Client: A tryptophan in the loop near the end of my target stands out at the binding site. The target is a zinc ribbon domain-containing protein from Streptomyces, and the binder is a nanobody.

Target sequence: MAASFVVGTDGVLRLAPRRSEHVTCAGGDMVLSAGEISFMREADRWAVSVVSNQSTGYCPDLTSWPAVAHALDDVELGRPSGFTHEVVFRRCPDCQEHNIVREDDFVCVFCGSDLPETWNMVPTVRWPRV

Starting nanobody: QVQLVESGGGVVQPGRSLRLSCAASGFLFLAVSMGWYRQAPGKQRELVASINIGGSSTNYADSVKGRFTISRDNSKNTMYLQMNSLKPEDTAVYYCATLLLDAGGGGPTIHWGQGTQVTVSS

Backbone model:
């Protein structure tokens, strides 16, 4: 059984049919994480078999995993220790489009410019300068 | 609604100490990393210290290492910055901050408190 998920700012897991829009799943609100999730029945409980941070609407970094873990533990589902499928997001500094980096190919699929190898989903004007 | 409220700022002499607090509400505090930033007049806002969800991993700007200590109390939804051996160069507005994921294709967004003034002067 597969679904799209978000973890709301209240820490609550919300599910929608697979390939649903994550922003719609969250009612347009801010979230702590988002992605895709699959469940399977083990002998005595439900458990997560696959979980990703794949949401282009929210672009969650891998550091959002603790929010997912908390939400899953709160409902006592078996779960892995992290995302089983990890998605890397980058913002193109030239065209501002959000990209998924595939196979370590740091090139914007929209304009062909180089993508930074460091996480940059927050605008650079907010980075500390010393 | 997301709120971060700093307190504990003031005017102190060089070499003295202050403890800043950041009270957080409107989100699951224990599930996010937190940070302290500061901004001196005419300068860019800079990271001072950051702390992970469990408090086991901290990061500090070189200029404050050994003098400042970040901590958090997840049961009180509060983050702290202990600032020892204060110098005039530490004079700034101090902000607490976190990252949340915004709708509408924006993705990660920094949320700031309103700031608390720290002034170190003789």

Consultant: That is target W127. Every structure and outcome here is computed, and none is measured. Numbering runs sequentially along each chain, without an antibody scheme. Each round is compared with the parent sequence, the best design so far.

Client: What does L28->E do? This CDR1 leucine lies against target G11, L32 and H70, with a backbone hydrogen bond to T9.

Consultant: Predicted binding is far weaker, and no reliable pose emerges. A charged carboxylate probably cannot replace leucine's nonpolar packing.

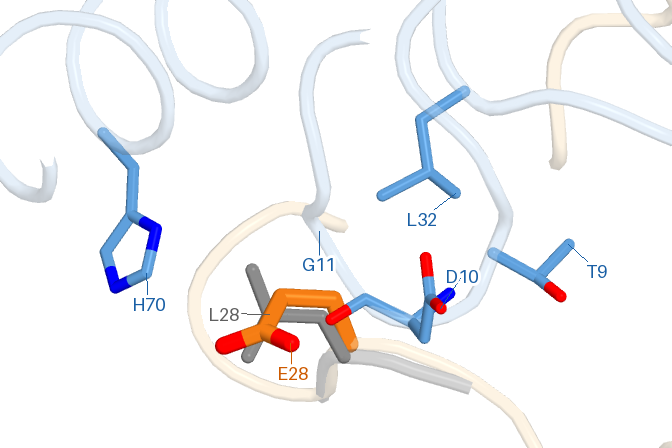
L28->E laid onto the parent's pose near target T9, L32 and H70, with the old side chain gray, the new one orange and target residues blue. Throughout, dashed lines are the polar contacts of just the one model drawn; some don't hold up in repeat predictions, and the text doesn't count them.

Client: And L101->M in CDR3? The leucine shares a backbone hydrogen bond with target V31 and nestles among V31, L32, S33, Y58 and P60.

Consultant: It comes out far behind in the prediction, with its placement uncertain. Methionine is also hydrophobic, so leucine's branched shape seems to matter.

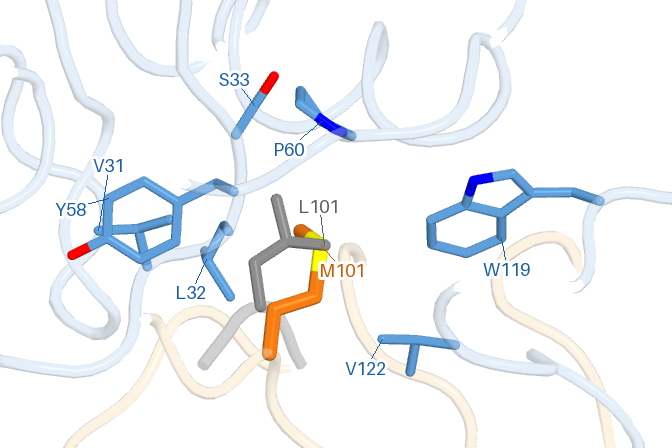
L101->M among target V31, L32, Y58 and P60.

Client: What about L101->A, in that same pocket?

Consultant: The modelled interaction gets much weaker, leaving no dependable pose. Alanine likely leaves the pocket mostly empty.

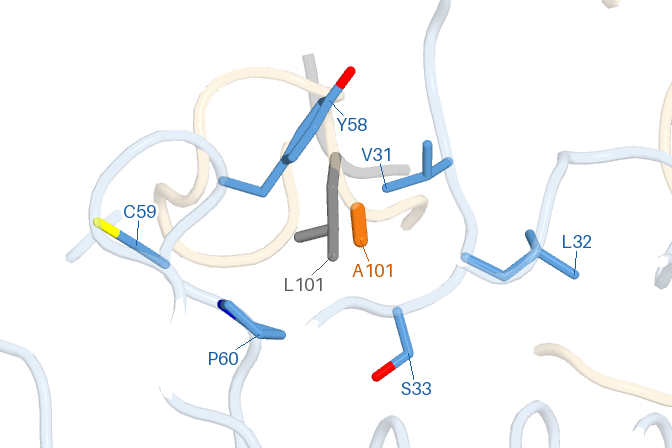
L101->A overlaid on the parent's pose near target V31, Y58 and P60.

Client: Next door, binder L100 rests on target M30. How does L100->K fare?

Consultant: It is expected to be a much weaker binder. Its contacts are uncertain, but charged lysine is plausibly a poor partner for methionine.

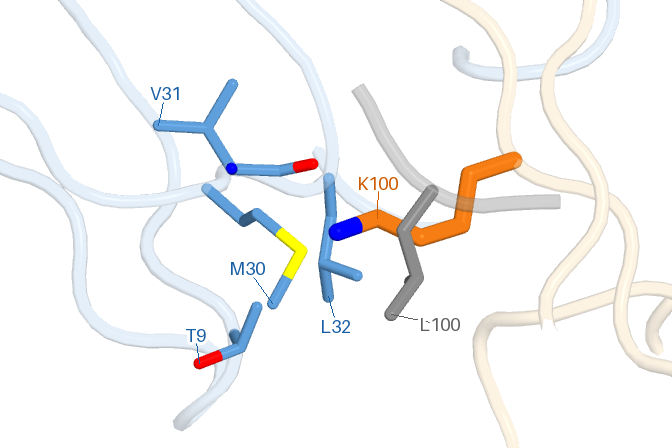
L100->K overlaid on the parent's pose beside target M30.

Client: And L99->K, where the leucine leans on target W119?

Consultant: That swap is predicted to weaken binding sharply, and the complex is poorly defined. Holding a charge against this largely nonpolar surface may cost too much lost hydration.

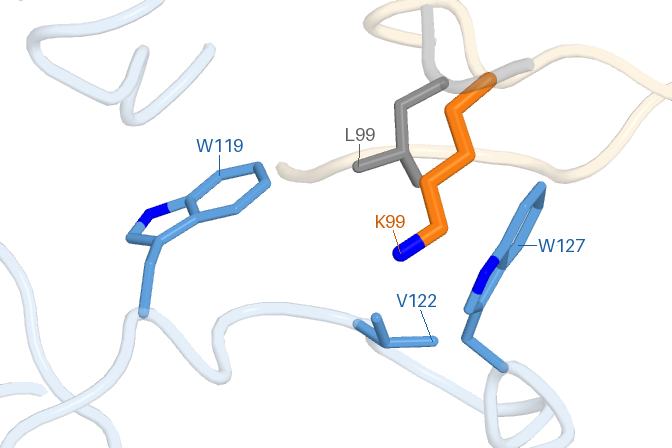
L99->K near target W119, V122 and W127.

Client: G26 in CDR1 only grazes target T9. What happens with G26->A?

Consultant: Predicted binding is far weaker, with no trustworthy pose. So faint a contact doesn't explain this; the loop may need glycine's backbone freedom.

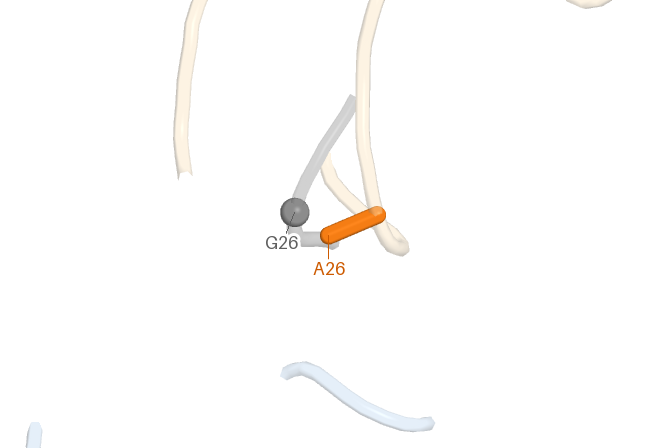
G26->A overlaid on the parent's pose, with no target residue close enough to draw.

Client: In CDR2, I53 touches P66 on a target helix. What of I53->N?

Consultant: It comes out far ahead in the prediction and becomes the parent sequence. Asparagine still touches P66, while binder I110 gains contact with target V125. A polar side chain may suit a partly exposed position, though the local contacts don't explain so large a gain.

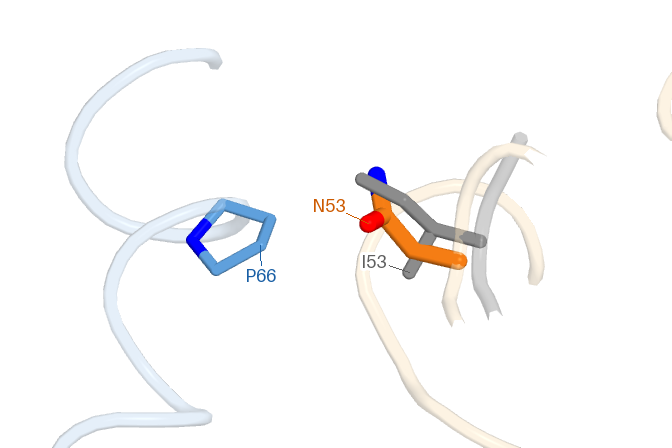
I53->N beside target P66.

Client: How about A103->W? This CDR3 alanine sits against target V23, G28 and Y58.

Consultant: The modelled interaction gets much weaker, and the nanobody has no clear placement. Tryptophan probably overfills the space.

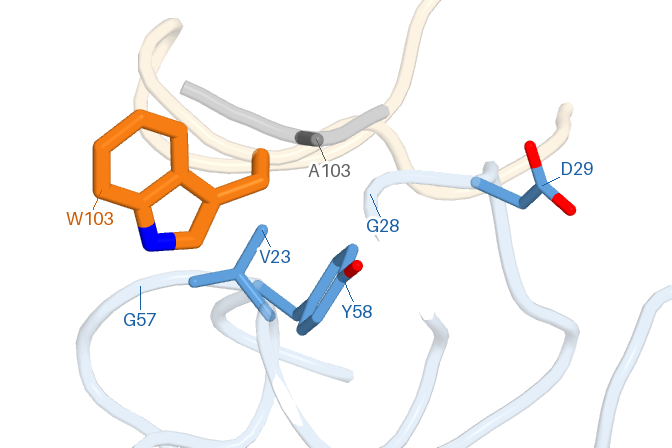
A103->W near target V23, G28 and Y58.

Client: Back at the leucine against target G11, L32 and H70, what does L28->T do?

Consultant: Predicted binding is weaker. Threonine keeps the backbone bond to target T9 and adds hydrogen bonds to the backbone of T9, D10 and G11, but loses leucine's packing. Those bonds apparently don't repay the loss.

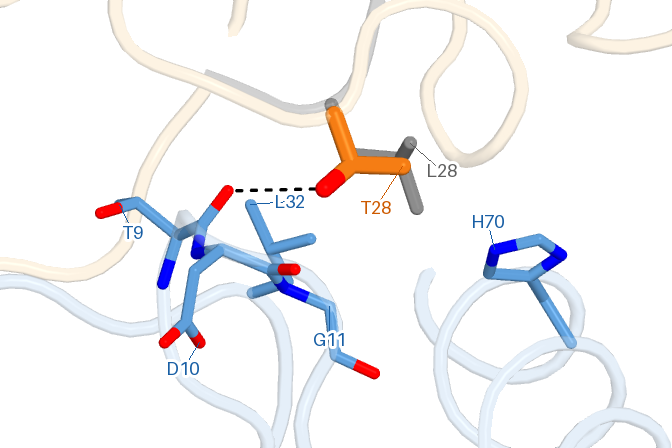
L28->T near target T9, D10 and G11.

Client: And D102->Y in CDR3, where the aspartate touches target M30?

Consultant: It comes out behind in the prediction. Tyrosine still touches M30, but binder A103 loses target G28, suggesting that the ring nudges the loop aside.

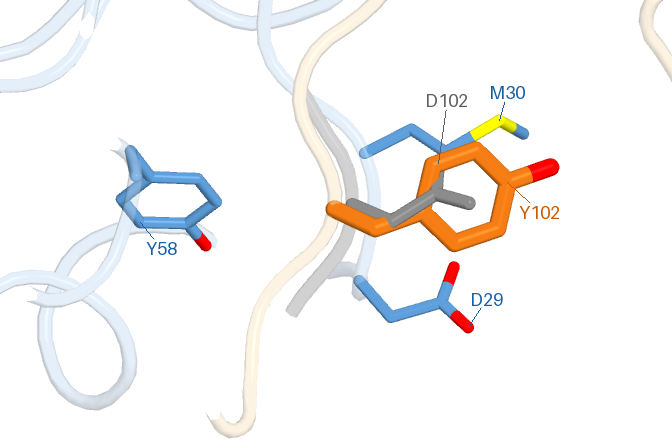
D102->Y near target D29, M30 and Y58.

Client: What does L101->A do with binder N53 present? The leucine still fills the pocket by target V31, Y58 and P60.

Consultant: It is again expected to be a far weaker binder, without a reliable pose. The CDR2 gain seemingly cannot offset an emptied pocket.

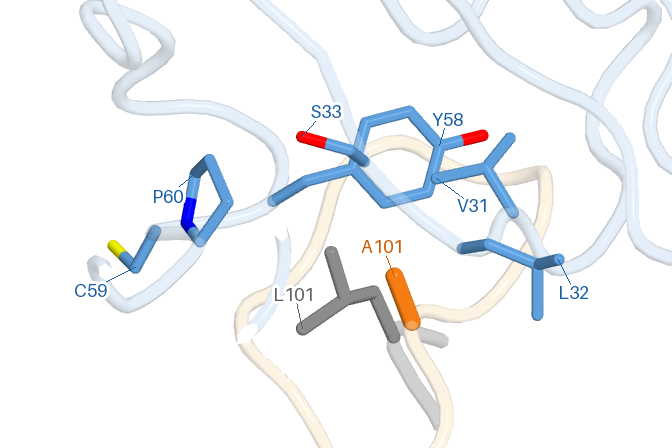
L101->A overlaid on the current parent's pose near target V31, Y58 and P60.

Client: G107 in CDR3 brushes target G57 and Y58. What about G107->Y?

Consultant: The swap is predicted to weaken binding greatly, and the pose is unresolved. The ring may crowd the target, or the loop may need glycine to turn.

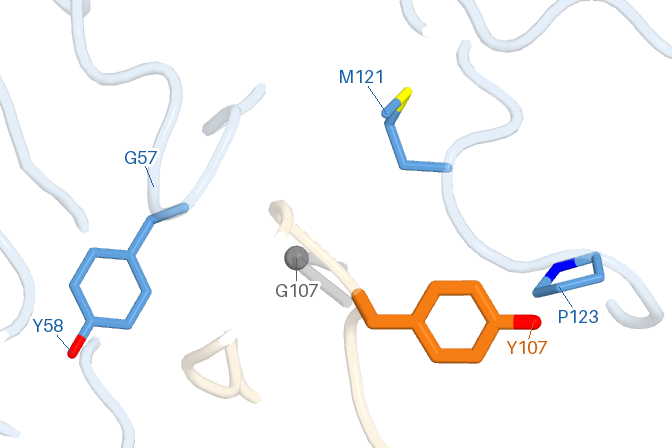
G107->Y near target G57, Y58 and M121.

Client: And T98->F, at the base of CDR3, where threonine just reaches target W127?

Consultant: The modelled interaction gets weaker. Phenylalanine finds no lasting target contact, binder V2 loses target M30, and binder L28 loses target L32. Its bulk may displace neighbouring parts of the nanobody.

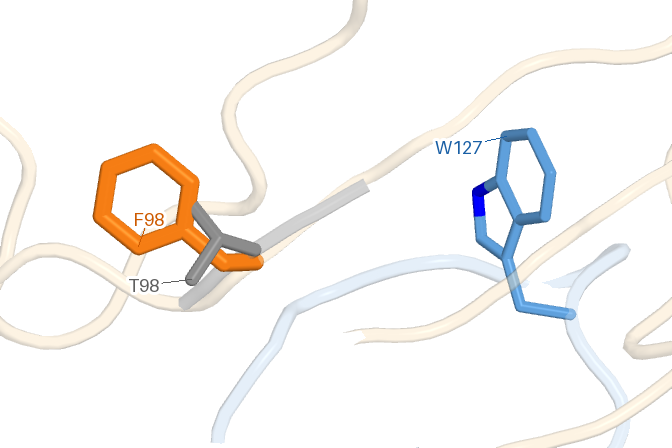
T98->F near target W127.

Client: A31 in CDR1 meets A67 on the target helix. How does A31->L do?

Consultant: It comes out far behind in the prediction, with no convincing arrangement. Two facing alanines probably allow a close approach that leucine blocks.

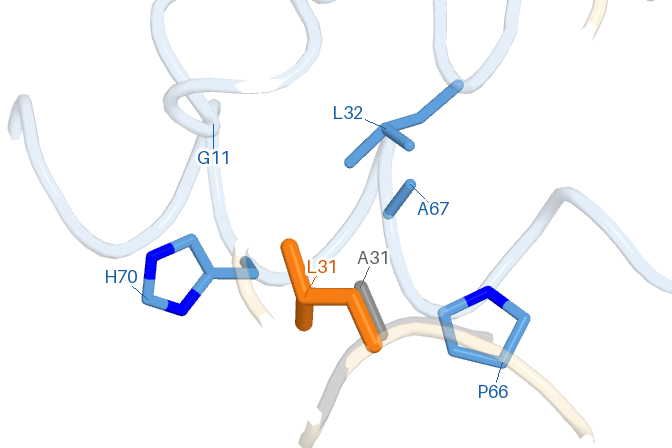
A31->L near target P66, A67 and H70.

Client: What about the binder's S33->D? This CDR1 serine only skims target W127 and V130.

Consultant: Predicted binding is stronger, so the swap joins N53 in the parent sequence. Aspartate now rests against V130. That valine ends the target chain shown, and no salt bridge appears, so the extra reach is a likelier reason than the charge.

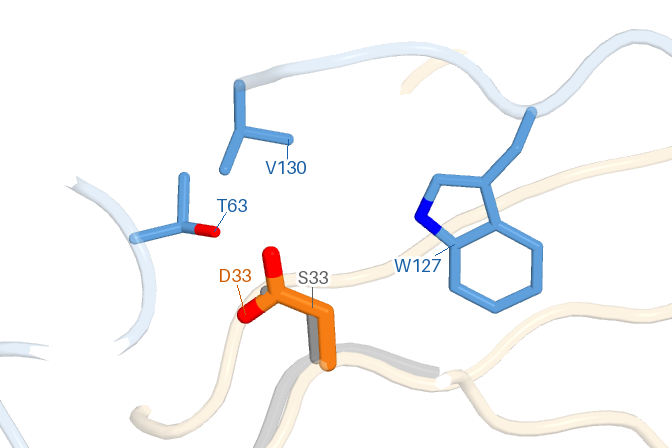
S33->D near target T63, W127 and V130.

Client: And A97->Y? This CDR3 alanine has only a glancing contact with target W127.

Consultant: It is expected to be a weaker binder. Tyrosine makes no consistent target contact itself. Binder R45, L99 and P108 gain contacts with target W127, V122 and C59, respectively. However, binder Y37 loses its contact with target V125 and its hydrogen bond to the R126 backbone, and binder L47 loses target P128. The ring seems to shift the target's tail into a poorer fit against the framework.

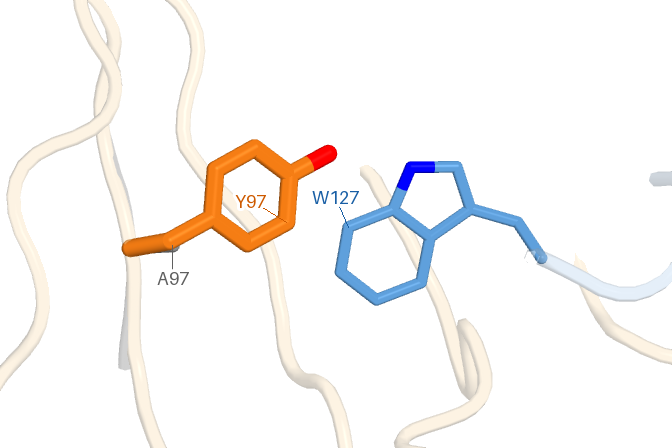
A97->Y near target W127.

Client: What does L28->Y do to the leucine's place against target G11, L32 and H70?

Consultant: It is predicted to weaken binding. Tyrosine keeps the backbone bond to target T9, touches G11 and H70, and hydrogen-bonds to H70, but no longer meets L32. Binder F27 also loses target T9, while binder A97 gains target W127. As with threonine, added polar bonding seems not to replace leucine's fit.

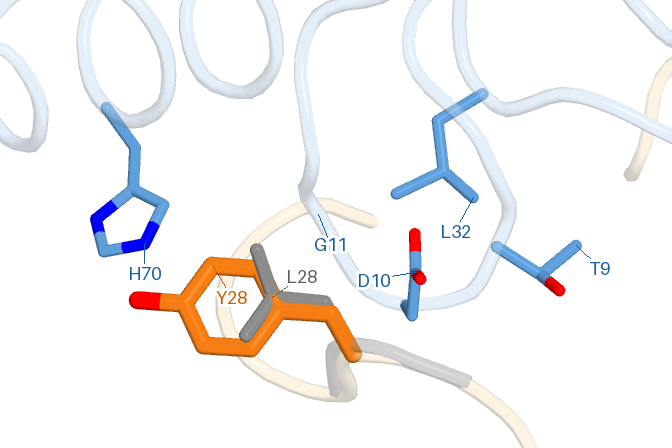
L28->Y near target T9, G11, L32 and H70.

Client: Which design is best overall?

Consultant: The one carrying S33->D/I53->N, which comes out far ahead of the start in the prediction and has a confidently modelled interface.

Its sequence: QVQLVESGGGVVQPGRSLRLSCAASGFLFLAVDMGWYRQAPGKQRELVASINNGGSSTNYADSVKGRFTISRDNSKNTMYLQMNSLKPEDTAVYYCATLLLDAGGGGPTIHWGQGTQVTVSS

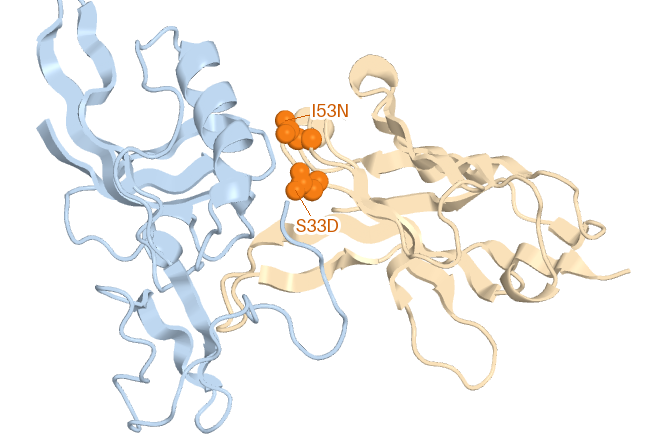
The whole final complex, with the target pale blue, the binder pale orange and the side chains from S33->D/I53->N as orange spheres.

Client: So what does this target want from a binder?

Consultant: The predictions favor leucines at the heart of the interface. Binder L28 fits by target L32 and H70, and binder L101 by target Y58 and P60, each also held by a backbone hydrogen bond. Binder L99 and L100 cover target W119 and M30. They also favor asparagine at binder position 53, beside target P66, and aspartate at 33, beside target V130, with the tail around target W127 lying against binder Y37, L47 and I110.

Binder G26, A31, A97, T98, A103 and G107 are best kept small, and D102 is preferred to tyrosine. The predictions argue against charges at binder positions 28, 99 and 100, against shortening or reshaping L101, and against trading L28's nonpolar fit for extra hydrogen bonds.